# Nanobody variants against competence protein ComFB

The starting design is a 120-residue nanobody (VHH) that uses all three CDR loops to sit against a largely helical surface of its target, competence protein ComFB from an Acidobacteriota bacterium. All structures and outcomes here are computed, and none comes from an assay.

Target sequence: MSDASTDRVPDGNAQTSPAAQGEMRRVLGHSLDRIRNAVEVLACRMLEQKLEKCPEIDKSRESIEDMYCLALNRVPSLYYHSTTSFAMRLEEQGPPSDILEALDKAIDYAILKVGQNPPSRYRD

Starting binder: QVQLVESGGGLVQAGGSLRLSCAASGSILIILEMGWYRQAPGKQREVVATSDMFGDTNYADSVKGRFTISRDNDKNTVDLQMNNLKPEDTADYYCRAVLLTLDRRRESYWGQGTQVTVSS

Structure prediction before any mutation:
């Protein structure tokens, strides 16, 4: 459908591209798409490592999504943007230890809460 | 304990290609950045190419369009494909990784270096 560039009807929907979604994150013509939240990436690695040690926890897509969202909503964001010396920034301003500790606890909480009440149980 | 293991250096004629590889192993939670640096005799060590945990890459102006950095997150490796090599690319090349250990300590490591010599 989306790759059918001249689909059934030449309407505006066929011209909506990933670049058009990026336009919602603009200020005075400047794209903000390169601004990233480091907690989103860190949470992926930390959640995966913890779940590998929890064989009895439901690991369906829906449960993992709920755990991820619940954990992210309990910690502050940590935004970065690219500069000419990203390596230097990482050496000077890497993730603060208090944010890492908060994320660790938020993930433990999310695994406990979602693991007791997995969303697949409530889909009916 | 983290180790960086480098490979791929050597002697090559101008216009040729080499591929450098670096693998990180050990007690790693996440690699924040991996990259390649180089140092020619009598010069300061300079960044060549880096790749960060978001997938963003940066290149020195002198290598843009000729070198390509790539990263394999499953293997914790970073490769540098060096094409159209020039004599001024002759240097010792070092892998570097900035990472969080499983104990959530921020640490950085250097490889031992590998020599690249480009003959005219």
């Amino acid at each position: 459908m989306s790759d059918a560039s001249t689909d059934r009807v030449p309407d505006g929907n066929a011209q909506t591209s990933p670049a058009a979604q990026g336009e919602m994150r603009r200020v005075l013509g400047h794209s903000l798409d390169r601004i990233r939240n480091a907690v989103e990436v860190l949470a992926c690695r930390m959640l995966e490592q913890k779940l590998e040690k929890c064989p009895e926890i439901d690991k369906s897509r829906e449960s993992i999504e709920d755990m991820y969202c619940l954990a992210l909503n309990r910690v502050p964001s940590l935004y970065y943007h690219s500069t000419t010396s990203f390596a230097m920034r990482l050496e000077e301003q890497g993730p603060p230890s208090d944010i890492l500790e908060a994320l660790d606890k938020a993930i433990d909480y999310a695994i406990l809460k979602v693991g007791q009440n997995p969303p697949s149980r409530y889909r009916d | 304990q983290v180790q960086l293991v480098e490979s791929g250096g050597g002697l090559v004629q101008a216009g040729g290609s080499l591929r450098l590889s670096c693998a990180a192993s050990g007690s790693i939670l996440i690699i924040l950045e991996m990259g390649w640096y180089r140092q020619a005799p009598g010069k300061q060590r300079e960044v060549v190419a880096t790749s960060d945990m978001f997938g963003d890459t940066n290149y020195a102006d002198s290598v843009k369009g000729r070198f390509t950095i790539s990263r394999d997150n499953d293997k914790n490796t970073v490769d540098l494909q060096m094409n159209n090599l020039k004599p001024e690319d002759t240097a010792d090349y070092y892998c570097r990784a900035v990472l969080l250990t499983l104990d959530r300590r921020r640490e950085s490591y250097w490889g031992q270096g590998t020599q690249v010599t480009v003959s005219s």

Numbering is sequential along each chain, with no antibody scheme. In CDR1, L29, I30 and L32 rest on target M46, L42/R45 and L90 respectively. In CDR2, M53 and F54 cover target A38 and V41, while D56 pairs with target R36. In CDR3, R96 and R104 form salt bridges with target E91 and D104, R106 hydrogen bonds to the target backbone, and L100 meets the target's own L100.

All mutations are in the binder. Each variant is built on the baseline, the best design so far, and compared with it.

1. L32F/R104Y. In CDR1, L32 lies against target L90. In CDR3, R104 pairs with target D104 but sits near the like charge of target K50. Predicted binding is weakened relative to the baseline. The variant cannot be placed reliably on the target, and this comparison does not separate the two aromatic substitutions.

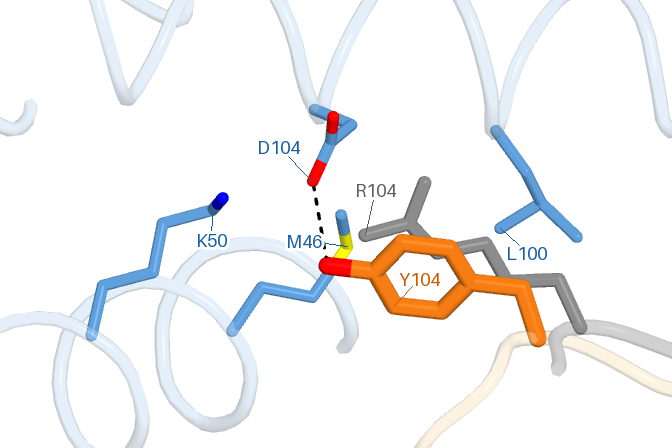
R104Y with target M46, K50, L100 and D104, showing the old side chain in gray, the new one in orange and target residues in blue. Each close-up shows one of several predicted models, with close polar atoms joined by dashes; some don't hold up in repeat predictions, and the text doesn't count them.

2. I30V/L102K. I30 in CDR1 contacts target L42 and R45, and L102 in CDR3 only grazes target Q49. The predicted verdict is favorable, and both mutations enter the baseline. V30 keeps R45, and the K102 backbone hydrogen bonds to Q49. Binder L29 also gains target R45, and binder L100 gains target P95. The loops may be settling more closely, though neither mutation can be credited alone.

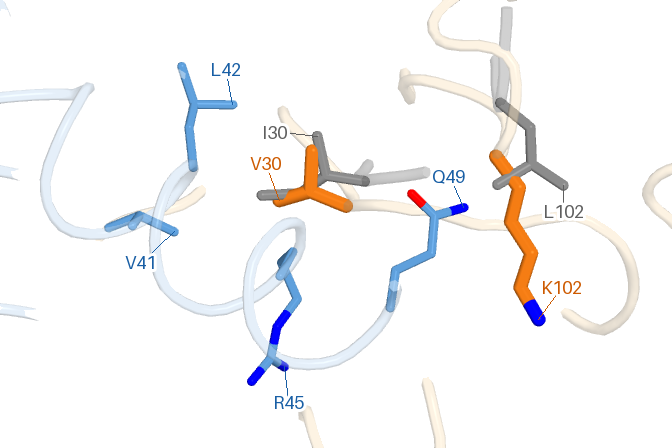
I30V/L102K with target V41, L42, R45 and Q49.

3. L29I. L29 lies along a target helix, touching R45, M46 and Q49. The variant is expected to fall far short of the baseline in binding, and no dependable complex emerges. Isoleucine matches leucine in size and hydrophobicity but branches closer to the backbone, so shape probably matters here.

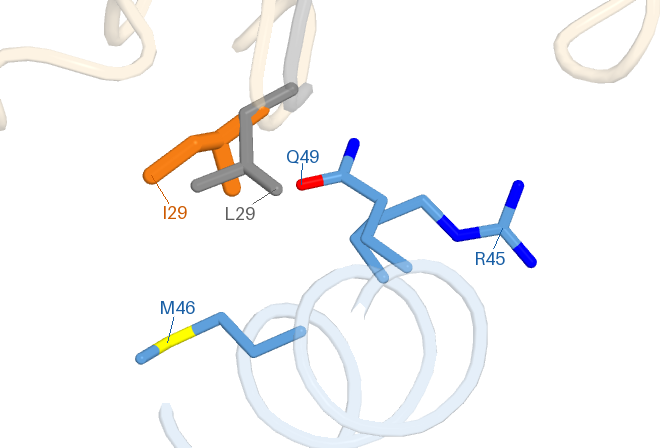
L29I with target R45, M46 and Q49.

4. K102Y. K102 hydrogen bonds to target Q49 through its backbone. The binder with tyrosine here should bind less avidly than the baseline, by prediction. Y102 leans on Q49, but the hydrogen bond is gone. Since that bond comes from the main chain, the ring may be changing how the loop lies.

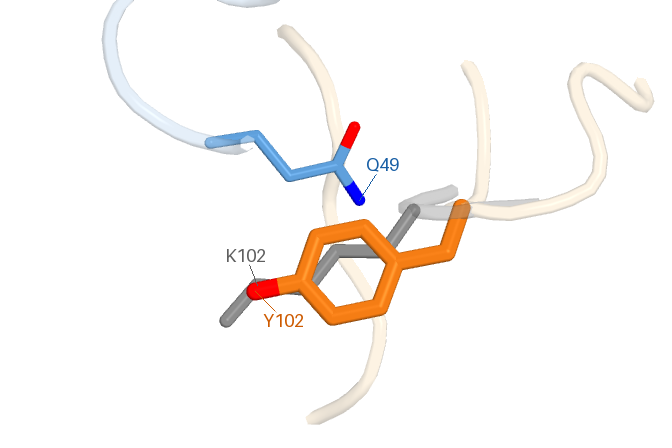
K102Y with target Q49.

5. L29D/R106K. L29 touches target R45, M46 and Q49. R106 in CDR3 hydrogen bonds to the backbone of target E91 and rests on G94. Computed binding is greatly weakened, with no trustworthy pose. Aspartate puts a charge against a methionine, and lysine lacks arginine's spread of hydrogen bond donors. Either could contribute.

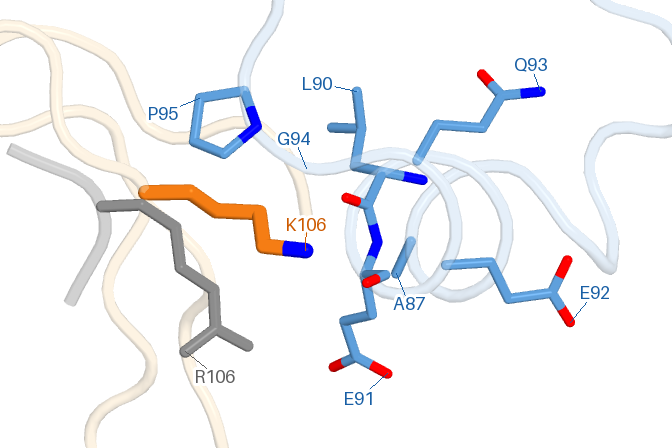
R106K with target L90, E91, E92, Q93 and G94.

6. L29H/R104H. L29 sits on the target helix around M46, and R104 holds the salt bridge to target D104. The predicted verdict is strongly unfavorable, and the binder's placement becomes uncertain. Histidine is more polar than leucine and is shorter than arginine and mostly neutral, so both contacts may suffer.

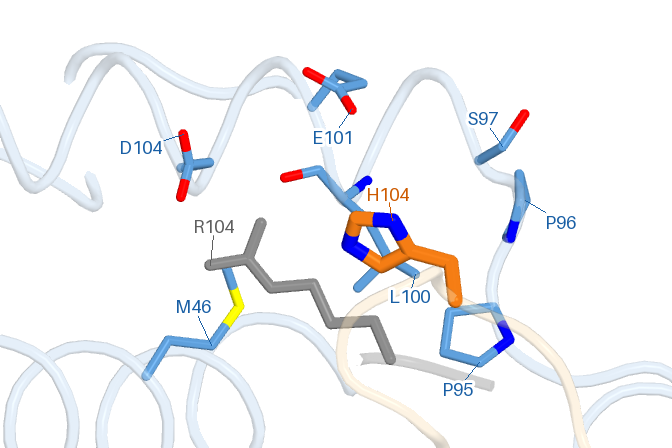
R104H laid onto the earlier design's pose, with target M46, L100, E101 and D104.

7. L100F/K102P. Binder L100 nestles against target P95 and L100, and K102 makes its backbone bond to target Q49. The variant is expected to fall short of the baseline in binding. No reliable pose is found. Phenylalanine may crowd the hydrophobic patch, while proline restricts the loop and removes a backbone NH.

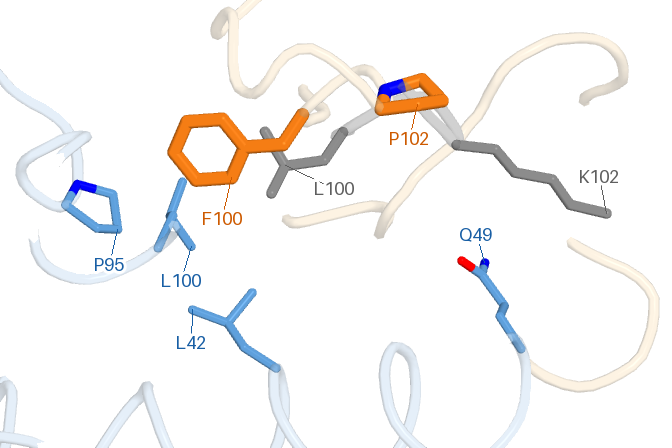
L100F/K102P with target L42, Q49, P95 and L100.

8. L29V/L32I. L29 contacts target R45, M46 and Q49, whereas L32 only brushes target L90 and G94. This binder is predicted to bind far less avidly than the baseline and has no well-defined pose. Valine shares isoleucine's early branching, so variant 3 casts suspicion on L29V, although L32I is not tested separately.

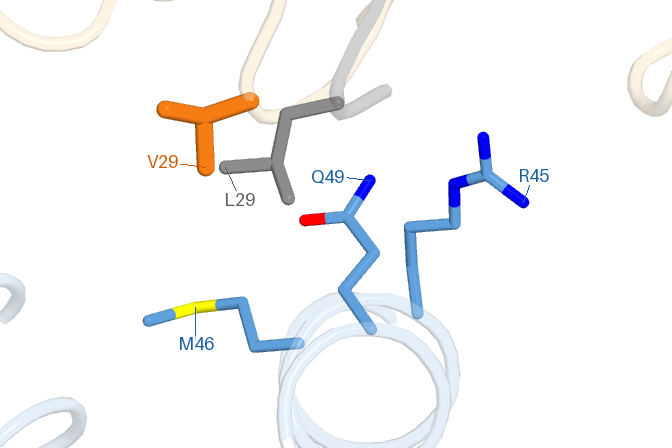
L29V with target R45, M46 and Q49.

9. R104Y. R104 pairs with target D104, close to the positive charge of target K50. Predicted binding is greatly improved, and the mutation joins the baseline. Y104 hydrogen bonds to D104 and lies against both it and target M46. Tyrosine likely suits this mixed site by keeping a polar link, adding nonpolar contact and removing the repulsion from K50. This points to L32F as the liability in variant 1, though the background differs.

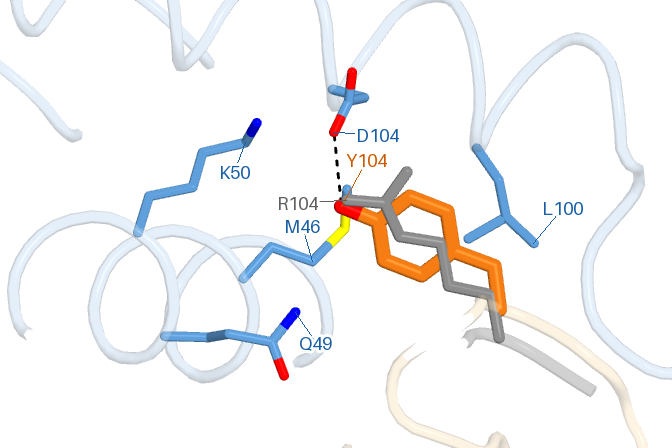
R104Y with target M46, Q49, K50, L100 and D104.

10. F54Y/L100R. F54 in CDR2 covers target R36, N37, A38 and V41, and binder L100 meets target P95 and L100. The computed verdict is strongly unfavorable, and no convincing complex forms. Both mutations bring polar groups into nonpolar contacts, with the charged arginine plausibly the harder to accommodate.

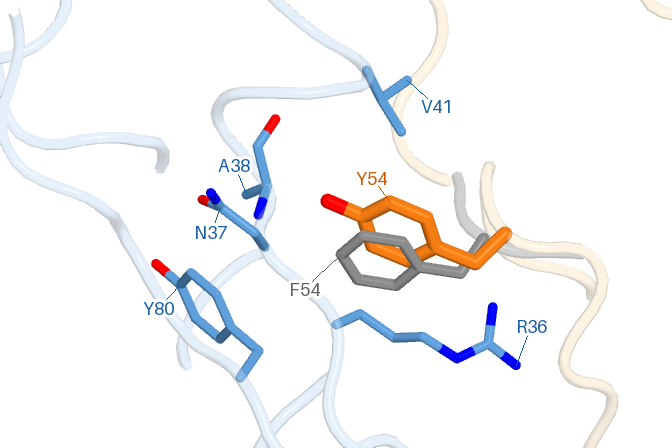
F54Y laid onto the earlier design's pose, with target R36, N37, A38, V41 and Y80.

11. F54Y. The phenylalanine over target R36, N37, A38 and V41 is changed on its own. The variant is expected to fall short of the baseline in binding. Y54 keeps R36 and V41 and hydrogen bonds to the backbone of A38, but no longer nests against N37 and A38. The new bond apparently does not repay the lost fit. The larger drop in variant 10 suggests that L100R carries a cost of its own.

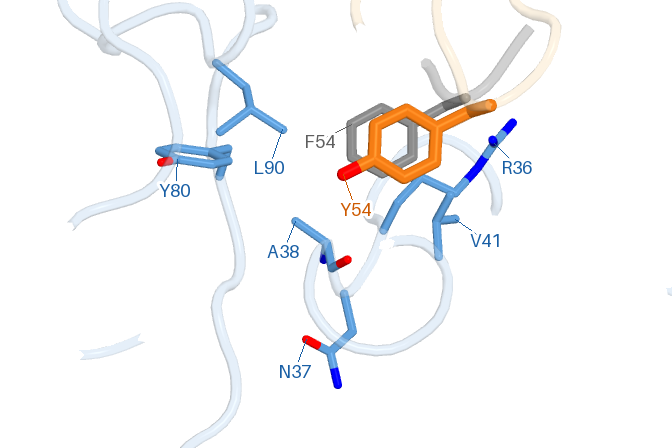
F54Y with target R36, N37, A38, V41, Y80 and L90.

12. L29Q/D56N. L29 rests on target R45, M46 and Q49. D56 in CDR2 forms a salt bridge with target R36 and a hydrogen bond with S82. The binder is predicted to bind much less avidly than the baseline, and its position is unresolved. Glutamine makes a nonpolar contact polar, and asparagine gives up the charge facing R36. Their shares of the loss are unknown.

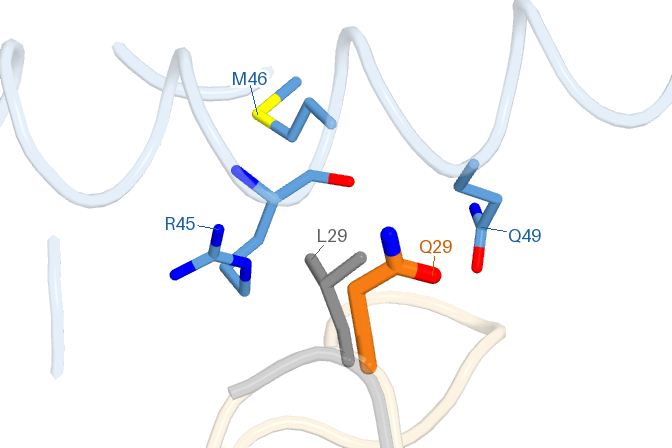
L29Q laid onto the earlier design's pose, with target R45, M46 and Q49.

13. R96K/Y104V. In CDR3, R96 pairs with target E91, while Y104 touches target M46 and hydrogen bonds to D104. Modelled binding is sharply weakened, without a reliable pose. Valine has neither tyrosine's reach nor its hydroxyl, and lysine keeps the charge but may meet E91 less well.

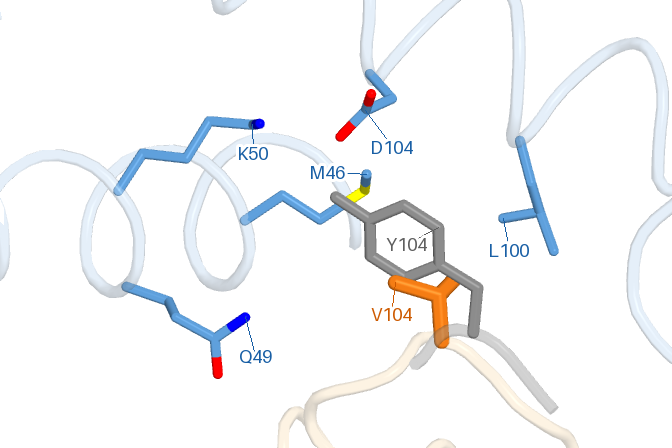
Y104V with target M46, Q49, K50, L100 and D104.

14. L29N/D56W. L29 lies over target R45, M46 and Q49, and D56 engages target R36 and S82. The predicted verdict is strongly unfavorable, with no credible placement. Asparagine offers the helix little nonpolar surface, and tryptophan replaces a compact charge with a bulky ring. Either may be responsible.

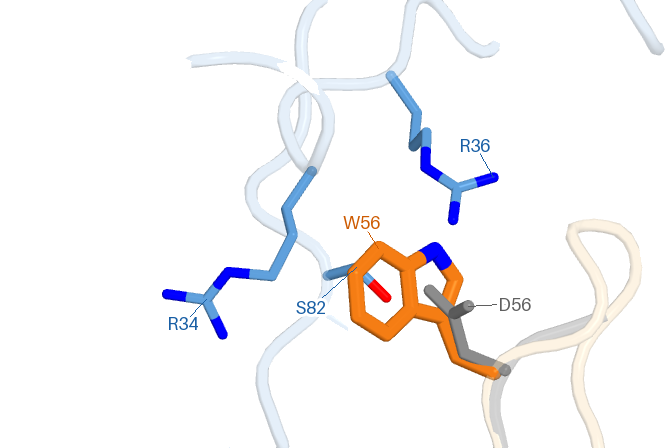
D56W laid onto the earlier design's pose, with target R34, R36 and S82.

15. V30L/L100Y. V30 touches target R45, and binder L100 touches target P95 and L100. The variant is expected to fall well short of the baseline in binding, and its pose is uncertain. Both side chains grow, so crowding is possible. As in variant 7, a ring at position 100 accompanies a loss without being isolated.

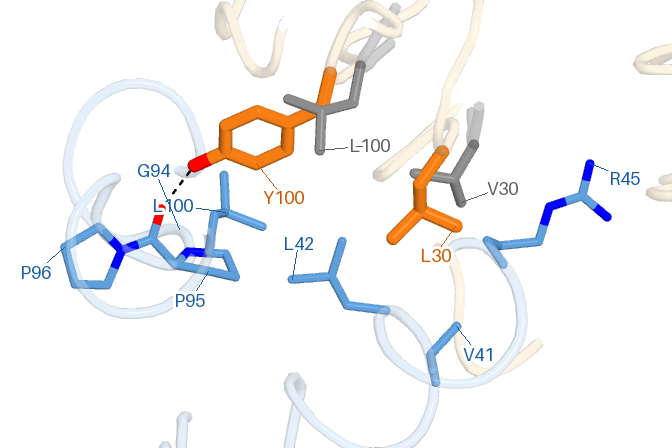
V30L/L100Y with target V41, L42, R45, P95 and L100.

16. L32I/E33V. In CDR1, L32 makes only glancing contact with target L90, G94 and P95, and E33 sits near the like charge of target E91. This binder is predicted to bind more avidly than the baseline, and both mutations are carried forward. I32 settles onto L90 and V33 onto E91, while binder D56 and R106 gain contact with target S82 and G94 respectively. Relieved repulsion and a closer fit probably help, though the two mutations are not separated.

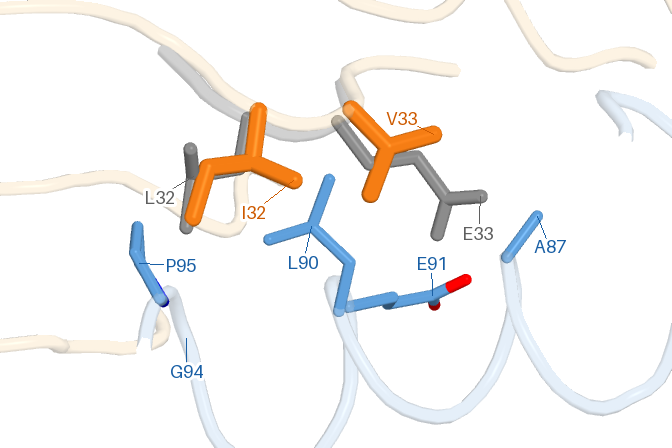
L32I/E33V with target A87, L90, E91, G94 and P95.

17. F54V/R96I. F54 contacts target R36, A38, V41 and L90, and R96 pairs with target E91. Predicted binding is weakened. V54 touches target R36, A38 and Y80 and bonds to R36 through its own backbone, but loses V41 and L90. I96 reaches target L90, while binder I32 moves off it toward Q93, G94 and P95, and V33 leaves target E91. The salt bridges from positions 56 and 96 both disappear, which the new contacts seem unable to offset.

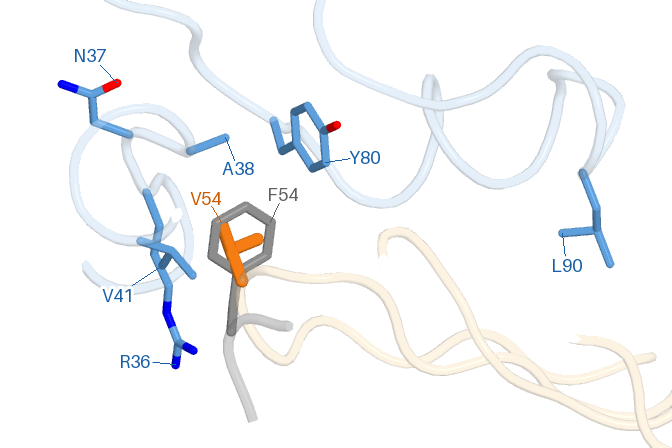
F54V with target R36, N37, A38, V41, Y80 and L90.

18. L29W/L100N. L29 sits on target R45, M46 and Q49, and binder L100 on target P95 and L100. The computed verdict is unfavorable. W29 spreads over target L42, R45, M46 and L100 and hydrogen bonds to R45 and Q49. N100 bonds to the backbone of target P95 and still touches target L100. The pose shifts, however: binder V30, I32 and Y104 gain contacts, while M53 loses target V41 and D56 loses S82. Loosening CDR2 may outweigh those gains.

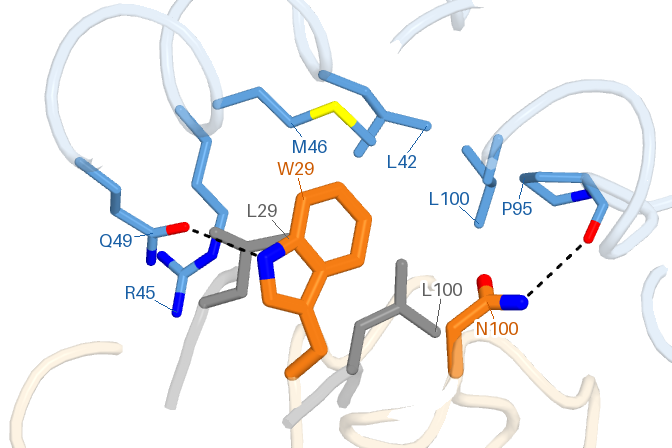
L29W/L100N with target L42, R45, M46, Q49, P95 and L100.

The best design overall is variant 16, which carries I30V/L32I/E33V/L102K/R104Y. It is predicted to bind far better than the start, and its interface is modelled with confidence.

Final binder: QVQLVESGGGLVQAGGSLRLSCAASGSILVIIVMGWYRQAPGKQREVVATSDMFGDTNYADSVKGRFTISRDNDKNTVDLQMNNLKPEDTADYYCRAVLLTKDYRRESYWGQGTQVTVSS

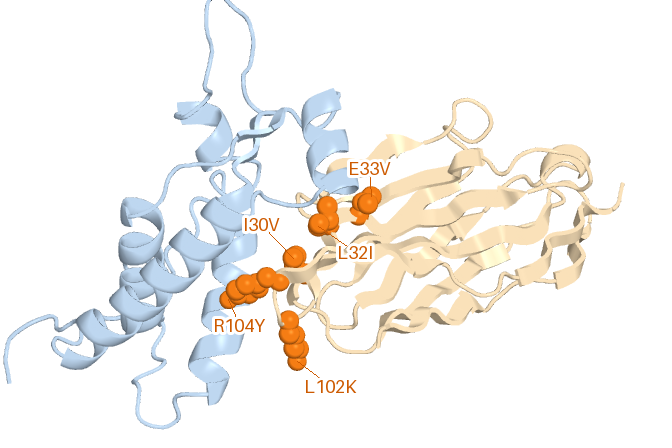
The final complex, with the target in pale blue, the binder in pale orange and the side chains that differ from the start as orange spheres.

The predictions favor a binder with closely fitted nonpolar contacts. These are leucine at 29 against target R45, M46 and Q49, phenylalanine at 54 over target A38 and V41, and leucine at 100 against target P95 and L100. Every variant that changes one of them fares worse, although only L29I and F54Y are tested alone. Compact aliphatic residues at binder 30, 32 and 33 appear to suit target R45, L90 and E91.

Around these contacts, the predictions favor keeping binder D56 opposite target R36, R96 opposite target E91, R106 along the target backbone near E91, and K102 beside target Q49. The clearest single gain is tyrosine at 104, spanning target M46 and D104. They argue against like charges near target K50 or E91, early branching or polar side chains at 29, and added bulk or charge at 100. A new hydrogen bond or a larger contact is not enough when it disturbs the fit elsewhere.